Q: What is the target, and where does the binder sit on it?

A: The target is a DUF1918 domain-containing protein, possibly just one domain of it. The binder, a nanobody of 123 residues, sits on a largely hydrophobic patch of strands and neighbouring loops. Every structure here is computed, and each change in binding is a prediction of how well the interface holds, not a measurement.

Q: Here is the target sequence: MPITDEDVERRFKLGDRVTKTKGSSWTGRVVGFYSTTLTPIGYAVESENEPGSVQIYPEAALDAAGGRG

And here is the starting nanobody: QVQLQESGGGLVQPGGSLRLSCAASGDTSNILLMGWYRQAPGHQRELVAVKDNGDDAEYTESVKGRFTISRDNARKMVYLQMNSLKPEDTAVYYCNAMRLVFGKRGGYFIQYWGQGTQVTVSS

Folding the sequences together gives this model.
């Protein structure tokens, strides 16, 4: 079944700052969404350090970026 | 616009192998995911395998260990190596590409489909 932006409950929205779940110092911003049967909730994320560098990630691979130090 | 052209389908005996190819042409910038889907008569189209623009690939369970997806980003190609073929793999196989495009409200994906290539595994 196709999934639309309006039908899916996502942790992150366009523009949200995210990091990888695995303790990476990398950060990026959500620039889009994708979905497949194998990855029902997925994101396209643009690197903050390399504008134009976009990779895709399933939701479980991402956390909200930011903490207060 | 992106055009996808599949090739490599055919008739093969059970246990045989085939290699499917898909060439992307047109505006191929930001194709972040390519993949293969299949559809047998009387069945819904199902995902077989997908490959991102990096190192990651995912497969539906029934083909794991038998099928391998690969991508040549420079040549804008995606391939499906199909080994140990079974009669239940008989289907039309479709190439799919997801291209990220930026609009006023951020990025969105456009999907593109090939015309399909027939794979028949006859006992």
């Amino acid at each position: 079944m196709p999934i639309t932006d309006e039908d899916v409950e996502r942790r992150f929205k366009l523009g949200d700052r995210v990091t990888k779940t695995k303790g990476s110092s990398w950060t990026g911003r959500v620039v889009g969404f994708y979905s497949t049967t194998l990855t029902p909730i997925g994101y396209a994320v643009e690197s903050e350090n390399e504008p134009g560098s976009v990779q895709i990630y399933p939701e479980a691979a991402l956390d909200a970026a930011g903490g207060r130090g | 616009q992106v055009q996808l052209q599949e090739s490599g389908g055919g008739l093969v005996q059970p246990g045989g192998s085939l290699r499917l190819s898909c060439a992307a042409s047109g505006d191929t910038s930001n194709i972040l995911l390519m993949g293969w889907y299949r559809q047998a008569p009387g069945h819904q189209r199902e995902l077989v395998a997908v490959k991102d623009n990096g190192d990651d690939a995912e497969y539906t369970e029934s083909v794991k260990g038998r099928f391998t997806i690969s991508r040549d980003n420079a040549r804008k190609m995606v391939y499906l190596q199909m080994n140990s073929l079974k009669p239940e793999d008989t289907a039309v196989y479709y190439c799919n590409a997801m291209r990220l495009v930026f609009g006023k409200r951020g990025g969105y994906f456009i999907q593109y489909w090939g015309q399909g290539t027939q794979v028949t595994v006859s006992s």

Numbering runs sequentially along each chain, with no antibody scheme. How do the two meet at first?

A: The binder's CDR1 leucines, Leu32 and Leu33, cover target Tyr34, Val54 and Ile56, and its Asp52 also meets Ile56. Binder Leu47 and Glu58 lie against the target loop around Leu38. CDR3 rests on the strands, including the stretch from target Val31 to Tyr34.

Q: Each step mutates the incumbent, the best binder so far, and is compared with it. What comes of valine in place of Gly106, in CDR3?

A: Predicted affinity decreases, so the starting design stays. The glycine grazes target Leu14 and Val31, while valine settles against Leu14 alone. That small gain may not repay the cost of a branched side chain in a flexible loop.

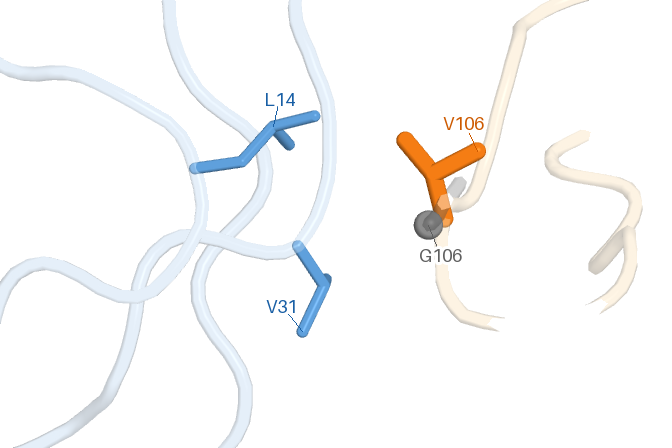
Valine in place of binder Gly106 near target Leu14 and Val31, with the old side chain gray, the new one orange and target residues blue. The close-ups each come from a single predicted structure, whose polar contacts are dashed; the text counts only contacts that most of the models share.

Q: And glutamine in place of Glu58, in CDR2?

A: This mutation is expected to help, and the variant becomes the incumbent. Both side chains lie against target Leu38 and hydrogen-bond to Thr39, so the contacts alone don't explain the gain. Plausibly a neutral amide is easier to bury beside a leucine than a charged carboxylate.

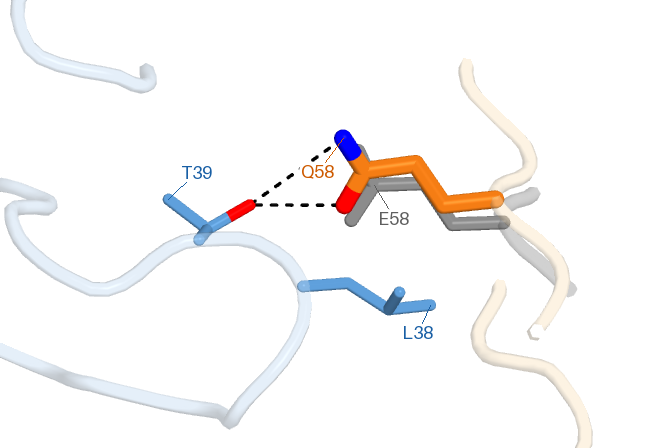
Glutamine in place of binder Glu58, with target Leu38 and Thr39.

Q: What about tyrosine in place of Arg105, in CDR3?

A: Predicted binding is weaker, and arginine stays. Either residue only brushes target Leu14, so the ring adds no real packing, and the contacts leave the loss unexplained.

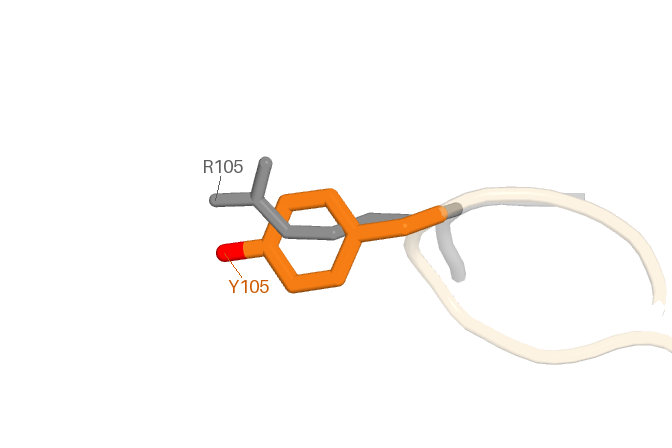
Tyrosine in place of binder Arg105, with no target residue close enough to draw.

Q: How does phenylalanine in place of Leu33, in CDR1, fare?

A: Predicted affinity decreases sharply, and the mutation is dropped. Leucine nestles against target Tyr34 and Ile56, but with phenylalanine the model cannot place the binder reliably. The rigid ring may be too bulky for that space.

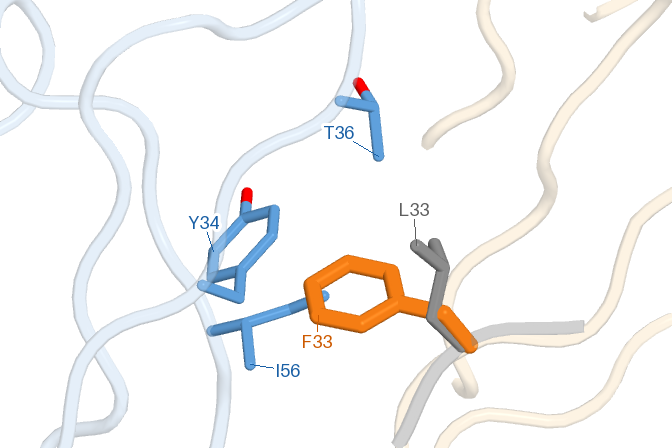
Phenylalanine in place of binder Leu33, overlaid on the earlier pose, with target Tyr34, Thr36 and Ile56.

Q: What happens with glycine in place of Asn30, also in CDR1?

A: It is expected to hurt, so asparagine remains. Neither residue keeps a steady contact with the target. Any effect is probably indirect, perhaps a loosening of the loop that carries binder Leu32 and Leu33.

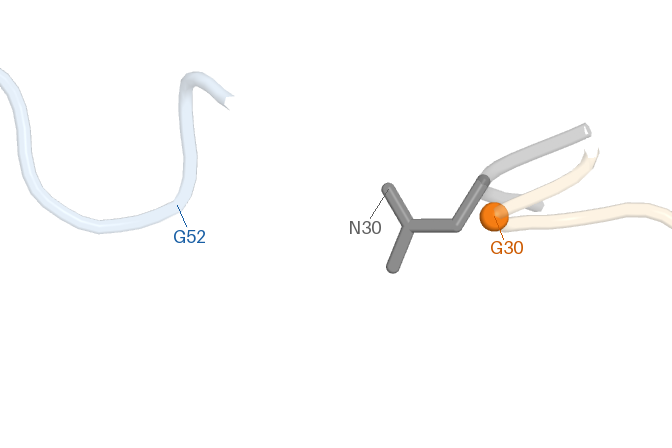
Glycine in place of binder Asn30, with target Gly52.

Q: What of aspartate in place of Tyr59, in CDR2, together with arginine in place of Phe109, in CDR3?

A: The pair is predicted to be very harmful and is discarded. Binder Tyr59 only skims target Leu38, whereas Phe109 lies against target Phe33, Tyr34 and Ala44. The variant has no dependable binding pose. A charge on that hydrophobic patch is a likely cause, but this step cannot separate the two mutations.

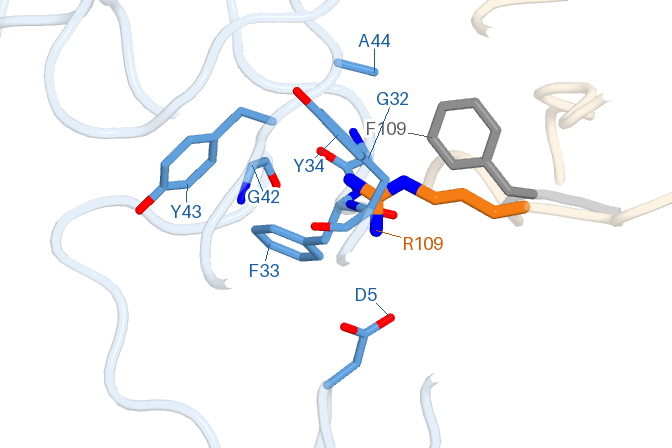
Arginine in place of binder Phe109, overlaid on the earlier pose, with target residues including Phe33, Tyr34 and Ala44.

Q: And methionine in place of Leu33, with leucine in place of Gly107 in CDR3?

A: This variant is predicted to bind far more weakly, and the incumbent holds. In the incumbent, Leu33 meets target Tyr34 and Ile56, and the backbone of Gly107 hydrogen-bonds to that of target Val31. With both changed, no convincing complex emerges, and either mutation could be responsible.

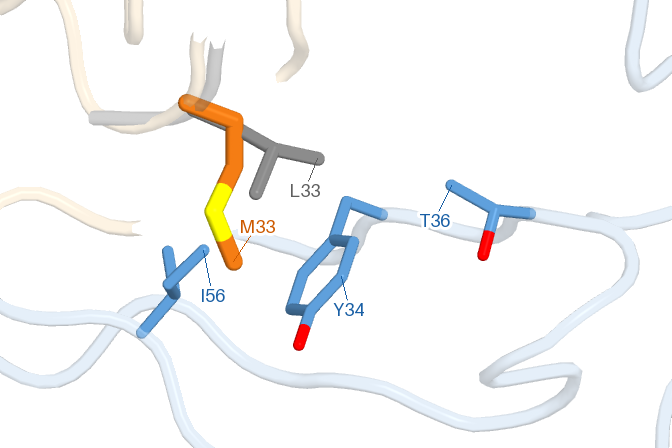
Methionine in place of binder Leu33, overlaid on the earlier pose, with target Tyr34, Thr36 and Ile56.

Q: What does alanine in place of Leu33 do?

A: Predicted affinity decreases, so leucine stays. Alanine loses target Tyr34 and hardly reaches Ile56. Binder Asn53 gains a hydrogen bond to the backbone of target Val54, apparently too little to compensate. With both alanine and phenylalanine faring worse, this spot seems to suit a medium-sized hydrophobic side chain.

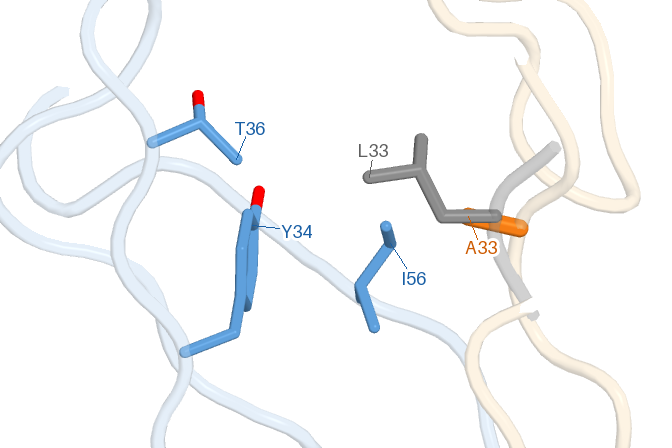
Alanine in place of binder Leu33, with target Tyr34, Thr36 and Ile56.

Q: How about tyrosine in place of Gly107?

A: Predicted binding is much weaker, and glycine is retained. The tyrosine leans on target Val31, but the backbone hydrogen bond to that residue disappears, as does binder Phe102's contact with it. A side chain here seems to obstruct the close approach of the two backbones.

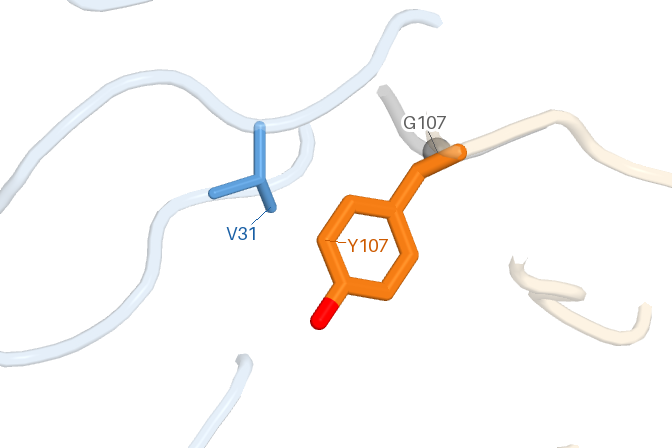
Tyrosine in place of binder Gly107, with target Val31.

Q: And leucine in place of Phe109?

A: It is expected to hurt badly and is not kept. Phenylalanine spans target Phe33, Tyr34 and Ala44, while leucine leaves the binder's placement uncertain. Hydrophobicity alone appears insufficient, and this patch probably needs the breadth of a flat ring.

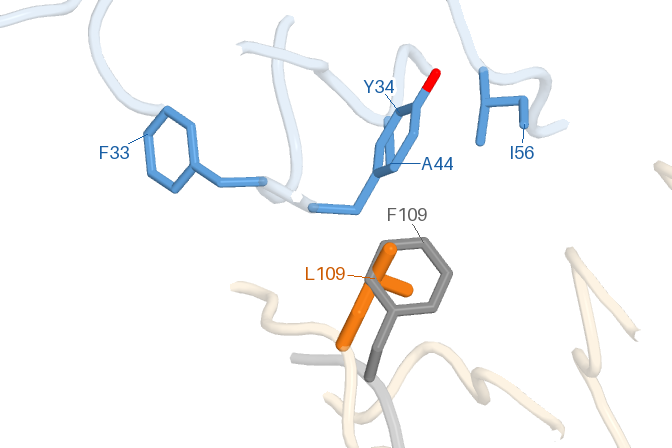
Leucine in place of binder Phe109, with target Phe33, Tyr34, Ala44 and Ile56.

Q: What about leucine in place of Gly107 by itself?

A: Predicted affinity decreases steeply, leaving the incumbent unchanged. Where glycine makes its backbone bond to target Val31, leucine yields no trustworthy pose. This mutation could account for the earlier paired loss by itself, so the effect of methionine at binder position 33 remains unknown.

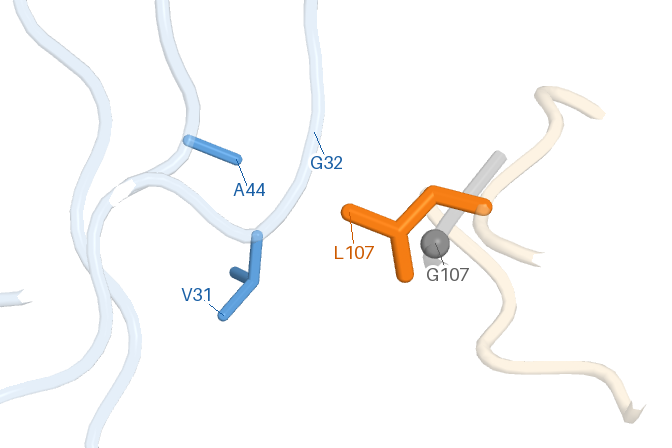
Leucine in place of binder Gly107, with target Val31, Gly32 and Ala44.

Q: How does phenylalanine in place of Gly106 turn out?

A: The variant is predicted to bind more tightly and becomes the incumbent, carrying Gln58 with it. Glycine only grazes target Val31, but the ring covers Leu14, Gly15 and Val31, and binder Phe102 gains contact with target Val54. Valine at this position engaged only Leu14, which suggests that a side chain must reach across the wider patch to pay off.

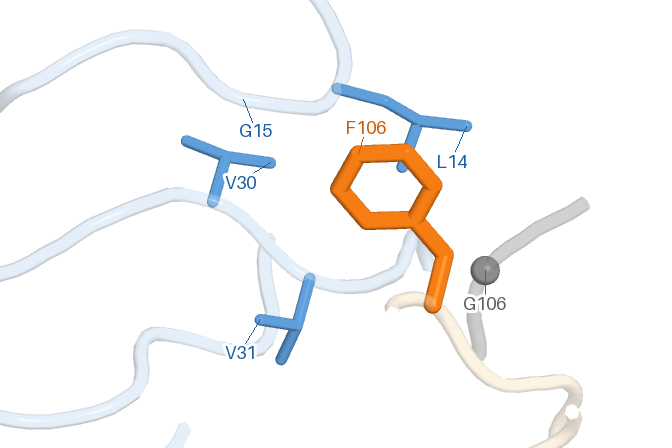
Phenylalanine in place of binder Gly106, with target Leu14, Gly15, Val30 and Val31.

Q: What follows from valine in place of Leu32, in CDR1?

A: The mutation is predicted to be very harmful, so leucine remains. Leucine bridges target Val54 and Ile56, and with valine the model finds no secure arrangement. Shorter and branched nearer the backbone, valine may be unable to reach both.

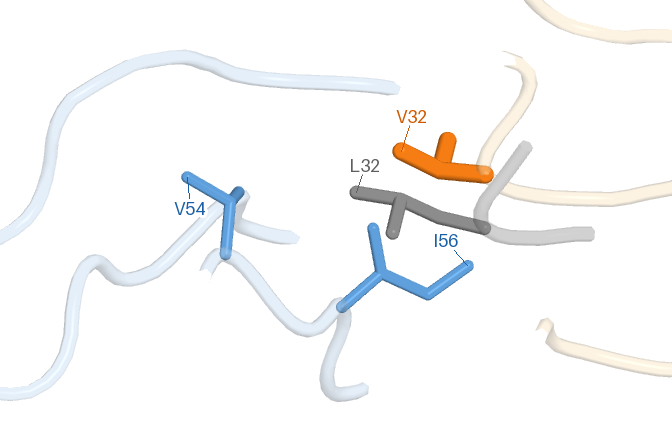
Valine in place of binder Leu32, with target Val54 and Ile56.

Q: And arginine in place of Gly107?

A: Predicted binding is far weaker, and the incumbent stands. Glycine's backbone bond to target Val31 gives way to an unresolved pose. Aromatic, aliphatic and charged replacements all fare badly here, pointing to a lack of room or a backbone shape that favors glycine.

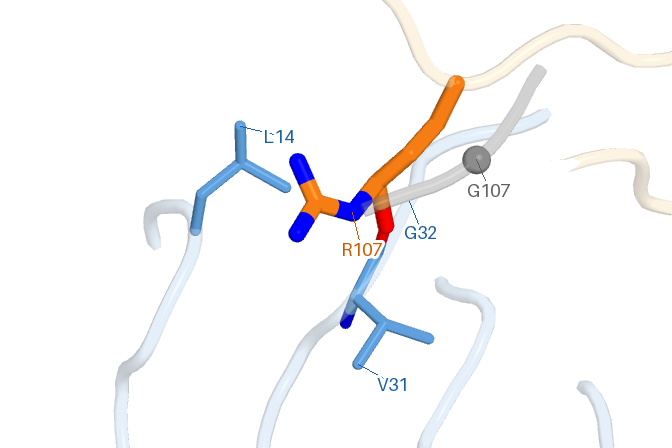
Arginine in place of binder Gly107, with target Leu14, Val31 and Gly32.

Q: What about leucine in place of Tyr59, along with glutamate in place of Arg105?

A: Together they are expected to hurt greatly, and neither is kept. In the incumbent, Tyr59 lightly touches target Leu38, and Arg105 skims target Gly15 and Val31. The variant cannot be placed with confidence. Such faint contacts don't explain so large a loss, and neither the charge reversal nor the lost ring can be singled out.

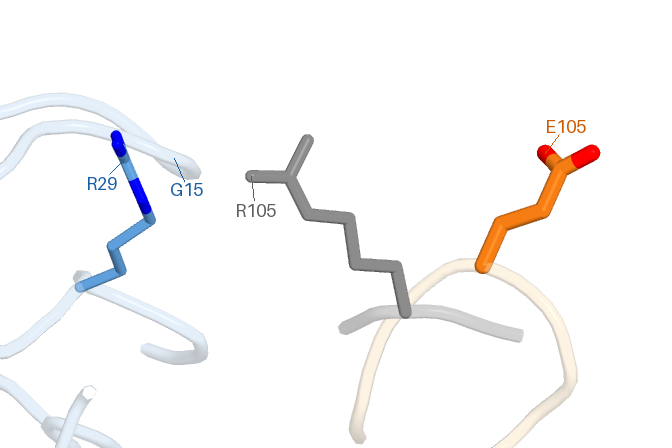
Glutamate in place of binder Arg105, overlaid on the earlier pose, with target Gly15 and Arg29.

Q: And histidine in place of Tyr59, with phenylalanine in place of Leu100 in CDR3?

A: Predicted affinity increases, and both mutations pass into the new incumbent. Histidine, like tyrosine, just brushes target Leu38. Binder Leu100 rests only on target Ala44 by this stage, whereas phenylalanine covers Val31, Gly32, Ala44 and Val54. Binder Phe102 also gains target Glu46 and binder Phe109 gains target Ile56, though framework Leu47 loses target Thr36. Fuller packing over the strands is a plausible explanation, but neither mutation is tested alone.

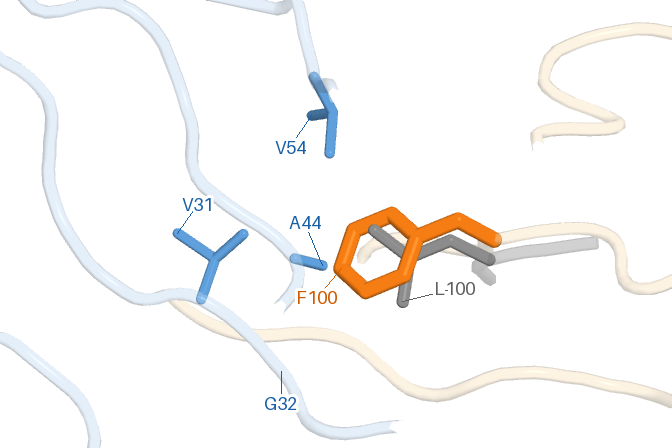
Phenylalanine in place of binder Leu100, with target Val31, Gly32, Ala44 and Val54.

Q: What does aspartate in place of Gln111, in CDR3, bring?

A: It is predicted to be harmless but no real help, so the incumbent keeps glutamine. Neither residue holds a lasting contact with the target, which may be why the charge is tolerated. Binder Met98 picks up a contact with target Tyr34, without evident benefit.

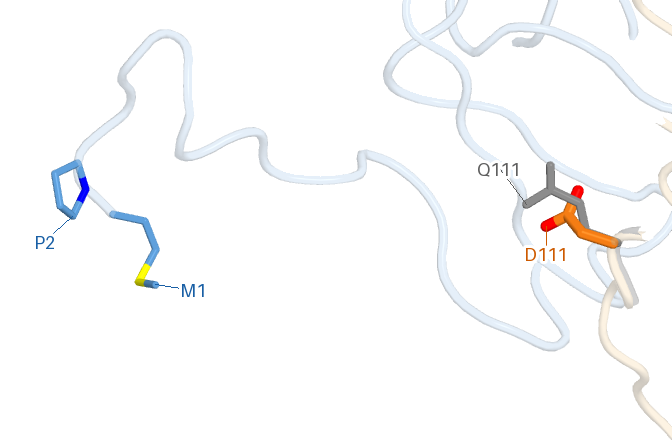
Aspartate in place of binder Gln111, with target Met1 and Pro2.

Q: How about isoleucine in place of Phe100, with valine in place of Phe109?

A: This variant is predicted to bind much more weakly and is set aside. The two rings together cover target Val31 through Tyr34, plus Ala44, Val54 and Ile56. With smaller, branched side chains there is no reliable pose, probably because too much of that surface goes unfilled. Their shares are unknown, though leucine at position 109 was already very harmful in the predictions.

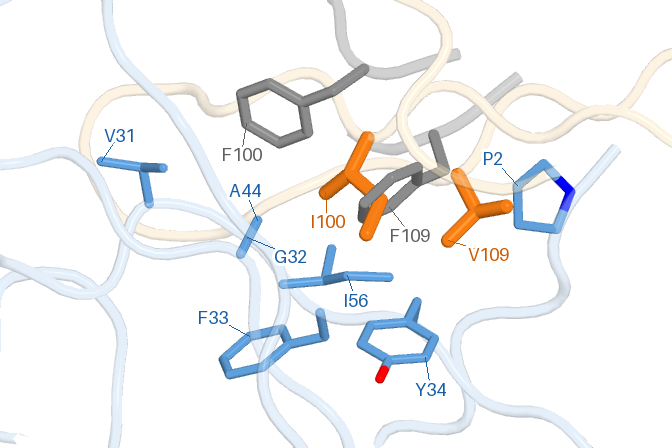
Isoleucine and valine in place of binder Phe100 and Phe109, overlaid on the earlier pose, with target residues including Val31, Phe33, Tyr34 and Ala44.

Q: Which design comes out best overall?

A: The one carrying Gln58, His59, Phe100 and Phe106. It is predicted to bind far more tightly than the starting nanobody, and its interface is modelled with confidence.

Its sequence is: QVQLQESGGGLVQPGGSLRLSCAASGDTSNILLMGWYRQAPGHQRELVAVKDNGDDAQHTESVKGRFTISRDNARKMVYLQMNSLKPEDTAVYYCNAMRFVFGKRFGYFIQYWGQGTQVTVSS

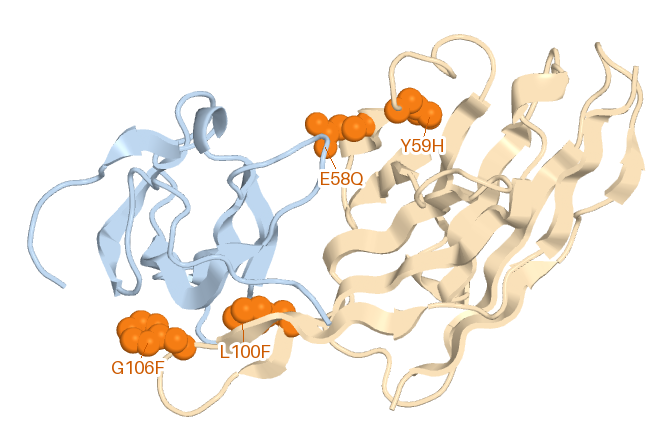
The final complex, with the target pale blue, the binder pale orange and the side chains that differ from the start as orange spheres.

Q: What does this target want from a binder?

A: The predictions favor broad aromatic cover from CDR3. Binder Phe109 lies over target Phe33, Tyr34, Ala44 and Ile56, and Phe106 over target Leu14, Gly15 and Val31. Binder Phe100 and Phe102 add packing around target Val31 and Val54, though the first arrives only with His59 and the second is never varied. Amid these rings, the predictions favor glycine at binder position 107, bonded backbone to backbone with target Val31.

In CDR1 they favor leucines at positions 32 and 33, against target Tyr34, Val54 and Ile56. In CDR2 they favor neutral glutamine at position 58, beside target Leu38 and hydrogen-bonded to Thr39.

On the binder, they argue against bulk at 107, shrinking the ring at 109, valine at 32 or 106, and a much larger or smaller residue at 33. They also advise care with Asn30 and Arg105, where mutations weaken predicted binding despite little or no contact with the target.